Q: A tryptophan on one of the target's strands lies against both helices of this 85-residue minibinder. The target is a YchJ family metal-binding protein from Limnobaculum zhutongyuii.

Its sequence is MPVIYRARLHIAHSFEHTQWLGLNIVATTEQGNESYVEFVAKYLDTQTQQQHSLHERSHFIKLHGSWYYTSGIKPQVGRNELCPCGSMKKYKKCCGK

The binder starts as MKNLKVYYIDANGNKKVVDVTESTSDEEIKNYMREMYLDLRRYKRKYKNDPKKYERIKRFYMAIIAALDAILLKRGVTDFEDVLQ

Predicted complex (target, then binder):
């Protein structure tokens, strides 16, 4: 079964030359006052018709009961690995183009 | 992550808060996501001549939106018609 791709977040933003195509939560971890959320957001530039992805492993710290975004990195993905967006395509043929 | 409290500045300069606890409804969480997605549109216009600044704001906004989506997933909300109407 392919990873369920969540396309529920893409409709209202197309007007500004960006149409969000979907958001996939790849993994979450939480340990004490630290947490990571890894995601892939896919979107379409409606002027050029180019598809793009934003792949990030975001880091959060809990301070005084509030989670604060501190940083994000672009995770390394092998070119022949399955794409983290959930498409079941190789990375080099999907988000890694 | 089962909760989230994050302060941010919207494109109009207003201080906003995302305040999610275990008692916050799924619809309230979706509304936070919708509001931030819509406000990204305003920031894109505001920083049309400074794309690096817009990209930093987009990364921040998308990280918060992803955290909210992760909370919904943990609650078993895996598919909803849309975050936007």
């Amino acid at each position: 079964m392919p990873v369920i791709y969540r396309a529920r977040l893409h409709i209202a933003h197309s007007f500004e030359h960006t149409q969000w195509l979907g958001l996939n939560i790849v993994a979450t971890t939480e340990q004490g006052n630290e947490s990571y959320v890894e995601f892939v957001a896919k979107y379409l530039d409606t002027q050029t018709q180019q598809q793009h992805s934003l792949h990030e492993r975001s880091h959060f710290i809990k301070l005084h009961g509030s989670w604060y975004y501190t940083s994000g990195i672009k995770p390394q993905v092998g070119r022949n690995e399955l794409c983290p967006c959930g498409s079941m395509k190789k990375y080099k043929k999907c988000c890694g183009k | 992550m089962k909760n989230l409290k994050v302060y941010y500045i919207d494109a109009n300069g207003n201080k906003k808060v995302v305040d999610v606890t275990e008692s916050t409804s799924d619809e309230e969480i979706k509304n936070y996501m919708r509001e931030m997605y819509l406000d990204l549109r305003r920031y894109k216009r505001k920083y049309k001549n400074d794309p690096k600044k817009y990209e930093r704001i987009k990364r921040f906004y998308m990280a918060i939106i992803a955290a909210l989506d992760a909370i919904l997933l943990k609650r078993g909300v895996t598919d909803f018609e849309d975050v936007l109407q």

How do they meet?

A: Every structure and binding effect here is a computed prediction, not a measurement. That tryptophan, Trp20, touches binder Tyr37, Lys58 and Met62. The binder's second helix runs across target Leu23, Ile25, Phe39, Phe60 and Tyr69, while its first strand pairs with the backbone of target Trp67.

Q: What is the verdict on L40F+A66V: tighter, looser or the same binding?

A: Much looser, by prediction. In the starting binder, Leu40 on the first helix grazes target Trp20, and Ala66 on the second rests against target Phe39. The mutant has no reliable bound arrangement. Branched valine may crowd the helix against the target, but the phenylalanine could also be responsible.

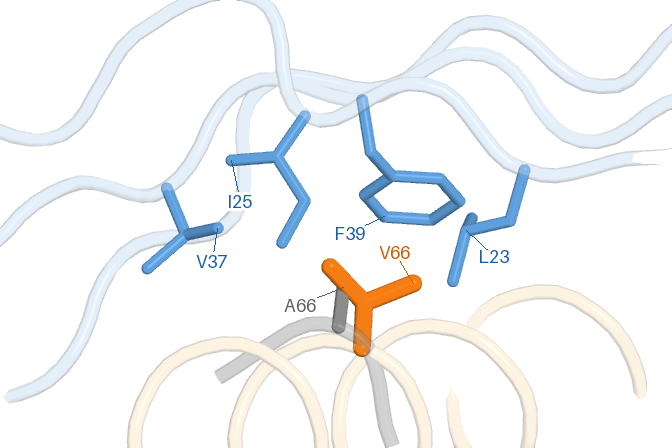
A66V near target Leu23, Ile25, Val37 and Phe39, with the old side chain gray, the new one orange and target residues blue. These views use one predicted model apiece and draw its polar contacts as dashes; the text counts only contacts that most of the models share.

Q: Is complex formation favoured or disfavoured by Y37Q+L84F?

A: Neither; predicted binding is about the same, so the start stays. On the first helix, Tyr37 contacts target Leu9, His13 and Trp20, whereas glutamine only brushes Trp20. In the binder's tail, Leu84 touches target Ile11, while phenylalanine lies against Trp20. One aromatic contact may compensate for the other.

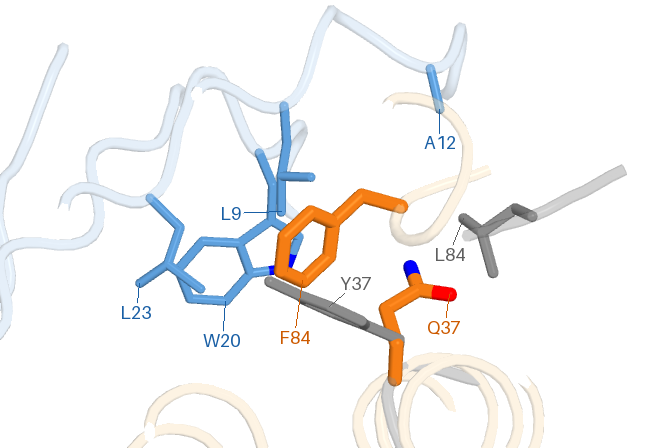
Y37Q+L84F near target Leu9, Ala12, Trp20 and Leu23, with the old binder overlaid on the new pose.

Q: Following L73W+V83D, how does the binder compare with the best design so far?

A: It is predicted to bind far worse. Leu73, on the second helix, sits against target Arg6 and Ile25. Val83, in the tail, touches target Leu9 and pairs its backbone with target Arg8. The mutant cannot be placed with confidence, so tryptophan's bulk and aspartate's charge are both possible causes.

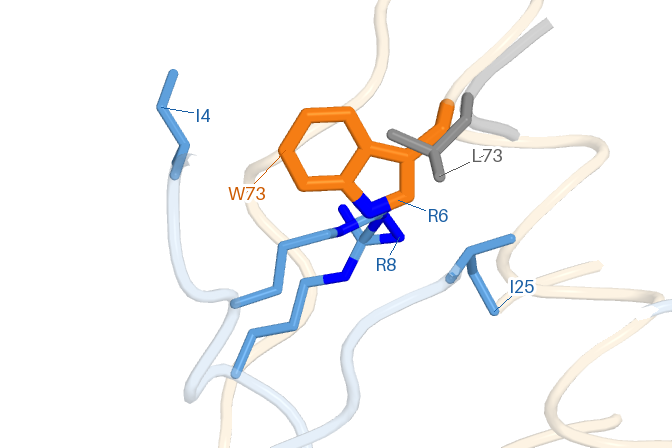
L73W overlaid on the earlier pose, beside target Ile4, Arg6, Arg8 and Ile25.

Q: Does N3G+D69I give better affinity?

A: No, poorer predicted affinity. Binder loop position 3 skims target Trp67 either way. On the second helix, Ile69 keeps aspartate's contacts with target Leu23 and Ile25 but loses its salt bridges to Arg6 and Arg8. Other contacts with those arginines go too, although binder Arg41 gains a salt bridge to target Glu16. Lost polar bonding or glycine's flexibility may be the cost.

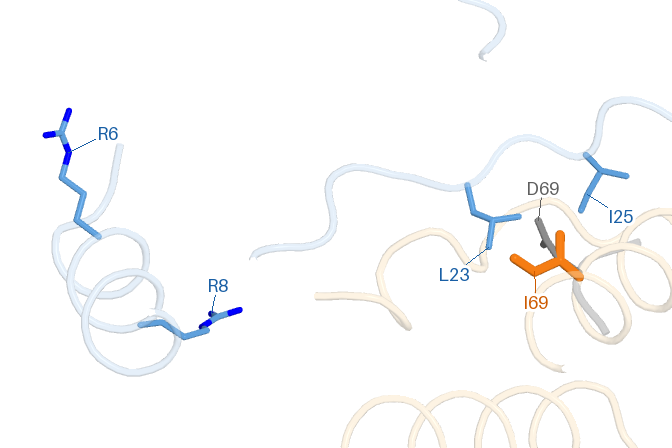
D69I among target Arg6, Arg8, Leu23 and Ile25.

Q: Is binding tighter, looser or the same with A66F+V77D?

A: Far looser in the prediction, with no dependable pose. Binder Ala66 lies against target Phe39, where a second ring may not fit. Val77, in the tail loop, hydrogen-bonds to target Arg6 through its backbone, and aspartate could disturb that loop as well.

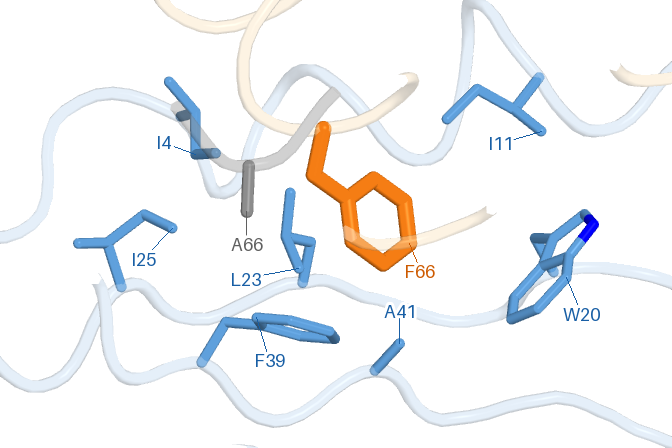
A66F with target residues including Trp20, Leu23, Ile25 and Phe39.

Q: Does R59L+A66M favour or disfavour the complex?

A: It is expected to disfavour it strongly. Arg59, on the second helix, forms a salt bridge with target Glu56 and a hydrogen bond to the backbone of target Gly72. Leucine's side chain can make neither, and methionine adds bulk facing target Phe39. No trustworthy pose emerges, and either mutation could be responsible.

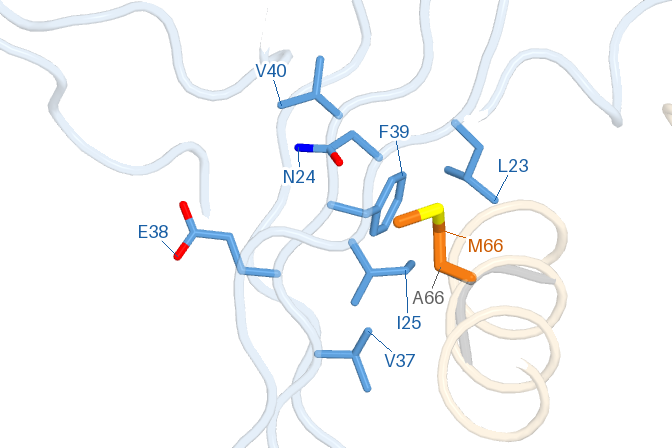
A66M overlaid on the earlier pose, near target Leu23, Ile25, Val37 and Phe39.

Q: How does R59K+V83E compare?

A: It is predicted to bind better, and becomes the best design so far. Lys59 lies against target Leu54 in place of arginine's polar bonds. Glu83 has no lasting contact, and the tail loses contacts with target Arg6, Arg8, Leu9 and Ile11, while binder Lys5 gains target Tyr68. These changes do not readily explain the gain, and neither mutation can be credited alone.

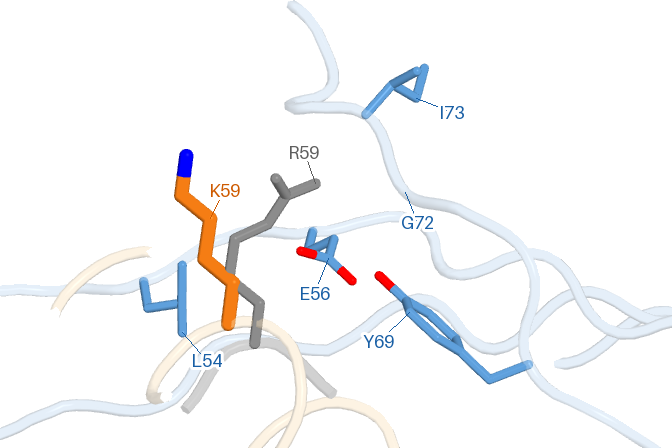
R59K near target Leu54, Glu56, Tyr69 and Gly72.

Q: Does adding A63M improve affinity?

A: No, modelled affinity is much poorer. Ala63, on the second helix, sits against target Tyr69. The mutant has no convincing placement, which suggests that methionine is too long for this close approach.

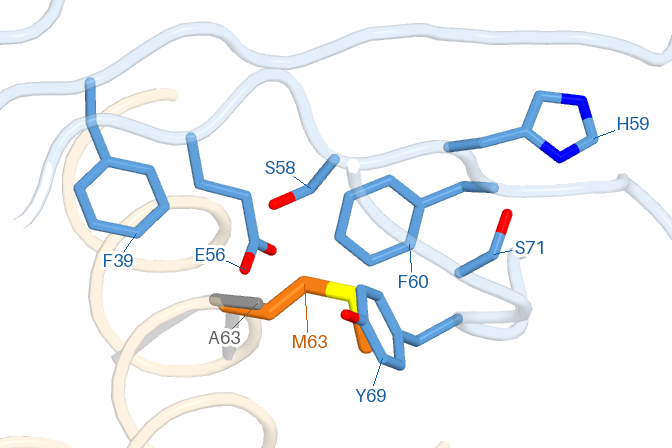
A63M overlaid on the earlier pose, near target Phe39, Ser58, Phe60 and Tyr69.

Q: What is the verdict on D69Q?

A: Tighter, by prediction, and it is carried forward. In the design it is made from, binder Asp69 already lacks its salt bridges and simply touches target Leu23 and Ile25. Glutamine keeps both contacts and adds a hydrogen bond to the Leu23 backbone. A longer, neutral amide plausibly suits this hydrophobic strand better than an unpaired charge.

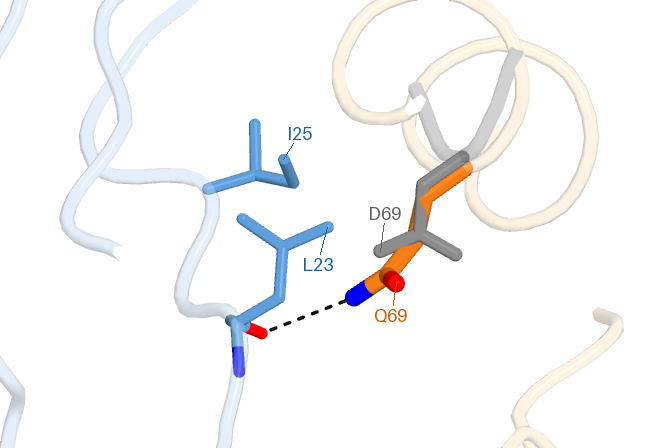
D69Q beside target Leu23 and Ile25.

Q: Is complex formation favoured or disfavoured by I65L?

A: Strongly disfavoured, in the model. Either side chain on the second helix only grazes target Leu23, though binder Leu84 loses its contact with target Gly22. That hardly explains so large a drop; isoleucine's shape may support the binder's own packing.

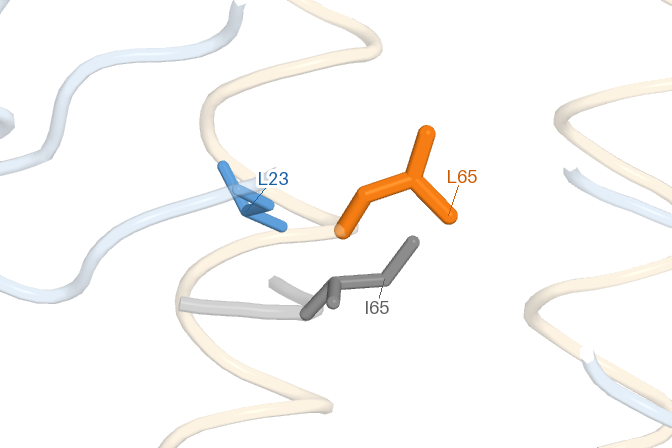
I65L beside target Leu23.

Q: How does I65V compare with the best design so far?

A: It is predicted to bind far worse. Valine still skims target Leu23, but the binder shifts. Its Lys44 trades contact with target His17 for a hydrogen bond to Thr18, and its Leu84 leaves target Gly22. Leucine preserves isoleucine's size and valine its branching near the backbone, so the position may need both.

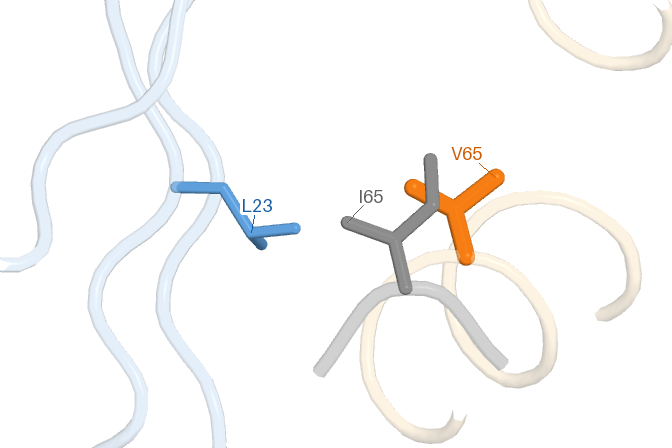
I65V beside target Leu23.

Q: Does V6A+E27K give better affinity?

A: Yes, better predicted affinity, and both mutations are kept. Position 6 on the binder's first strand and position 27 on its first helix make no persistent target contact before or after. The contacts offer no explanation; an indirect effect of internal packing or charge is possible.

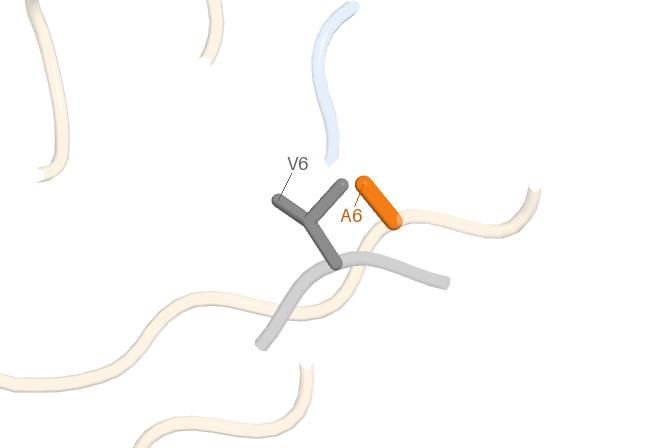
V6A, with no target residue close enough to be drawn.

Q: Tighter, looser or the same with K2W?

A: Much looser, as computed. In the binder's opening loop, lysine and tryptophan alike only brush target Trp67, and binder Lys44 loses target His17. The large ring gains no packing, but the size of the loss is unexplained.

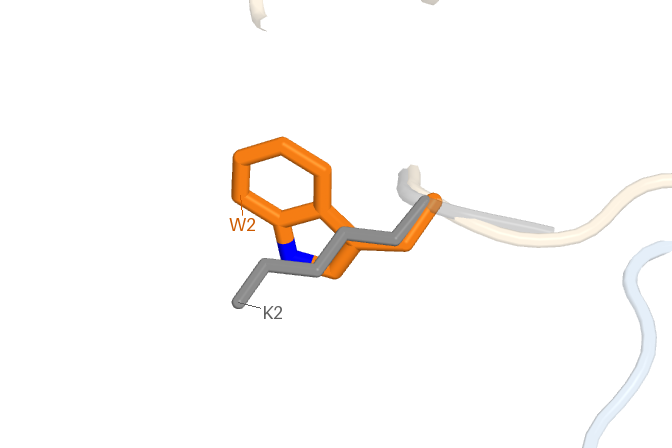
K2W, with no target residue near enough to show.

Q: Does K5R+A66G favour or disfavour the complex?

A: The prediction strongly disfavours it. Arg5 retains the first strand's backbone bond with target Trp67 and its contact with Tyr68. Binder Ala66 rests on target Leu23 and Phe39, whereas glycine merely skims Leu23, Ile25 and Val37. Binder Arg45 gains target Phe15 as Lys44 loses target His17. Glycine may leave a gap and loosen the helix, though its effect is not isolated.

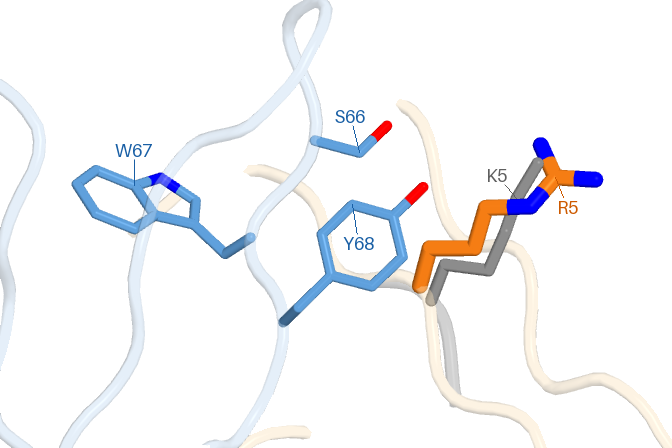
K5R beside target Ser66, Trp67 and Tyr68.

Q: Following K59A+A67G, how does binding compare?

A: It is expected to be far worse. In the best design so far, Lys59 now forms a salt bridge with target Glu56, and Ala67 touches target Phe60. The mutations strip a charge and a methyl group from the second helix, and no reliable pose remains. Either loss could matter.

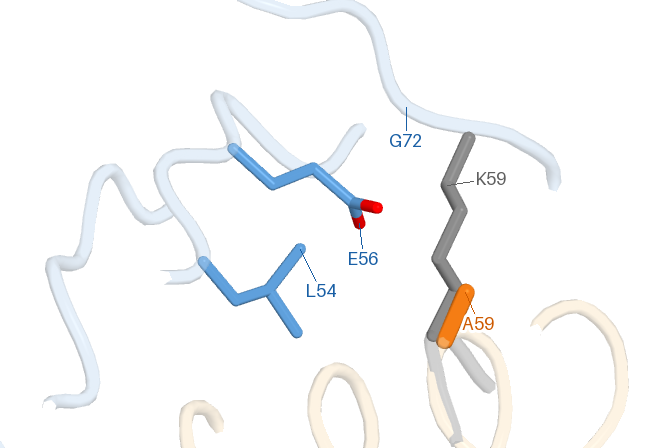
K59A overlaid on the earlier pose, near target Leu54, Glu56 and Gly72.

Q: Does E81D improve affinity?

A: No, predicted affinity is about equal, so Glu81 stays. Neither acid in the binder's tail holds a steady target contact, which probably explains why shortening it matters little.

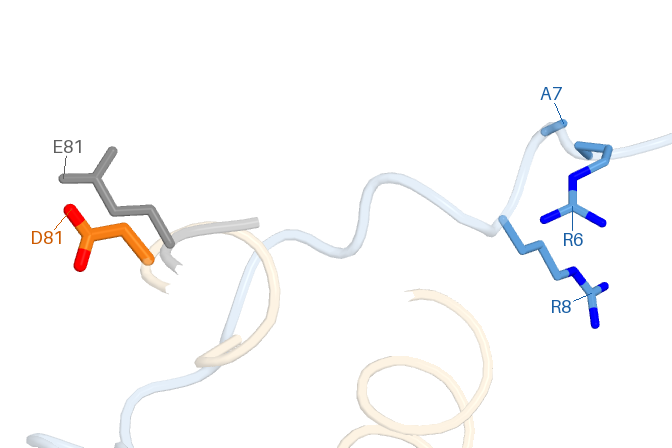
E81D near target Arg6, Ala7 and Arg8.

Q: What is the verdict on Y37I+A66W?

A: Far looser predicted binding, with no credible pose. Binder Tyr37 lies on target Trp20, and Ala66 on target Leu23 and Phe39. Crowding by tryptophan seems the likelier cause, since an earlier mutant tolerates losing Tyr37, but isoleucine may contribute.

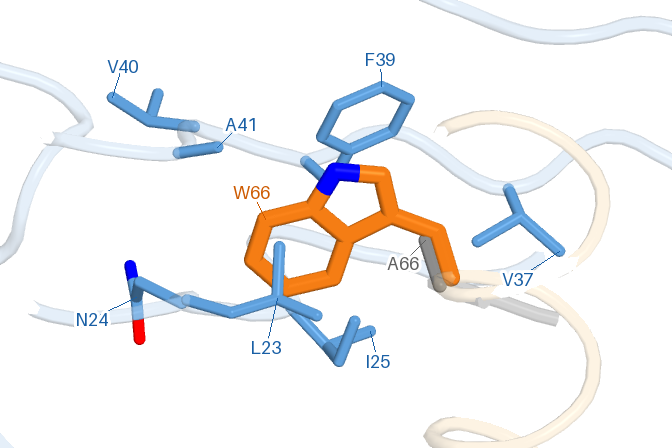
A66W overlaid on the earlier pose, near target Leu23, Ile25, Val37 and Phe39.

Q: Which design is best overall?

A: The one carrying V6A+E27K+R59K+D69Q+V83E. It is predicted to bind far better than the start, with a confidently modelled interface.

Its sequence is MKNLKAYYIDANGNKKVVDVTESTSDKEIKNYMREMYLDLRRYKRKYKNDPKKYERIKKFYMAIIAALQAILLKRGVTDFEDELQ

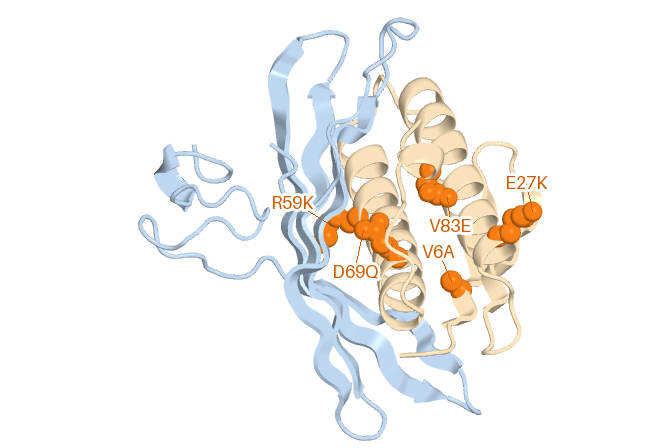
The whole final complex, with the target pale blue, the binder pale orange and side chains that differ from the start as orange spheres.

Q: What does this target want from a binder?

A: The predictions favour a helix fitted closely against its hydrophobic strands. Binder Met62 spans target Trp20, Leu23, Phe39 and Leu54; binder Phe60 and Ile64 meet target Tyr69; and binder Leu73 covers target Ile25. On the flanks, binder Tyr37, Leu40 and Lys58 surround target Trp20, while binder Met1, Leu4 and the Lys5 backbone engage target Trp67.

Along that helix, they favour alanine at 63, 66 and 67, although the evidence for the latter two comes only from paired mutations. They also favour isoleucine at 65, a neutral amide at 69 that reaches the backbone of target Leu23, and probably a positive side chain at 59 near target Glu56. Several tail contacts appear dispensable. The changes to avoid, on these predictions, are bulk at binder positions 63 or 66, glycine at 66 or 67, tryptophan at 2, and even the conservative swaps to leucine or valine at 65.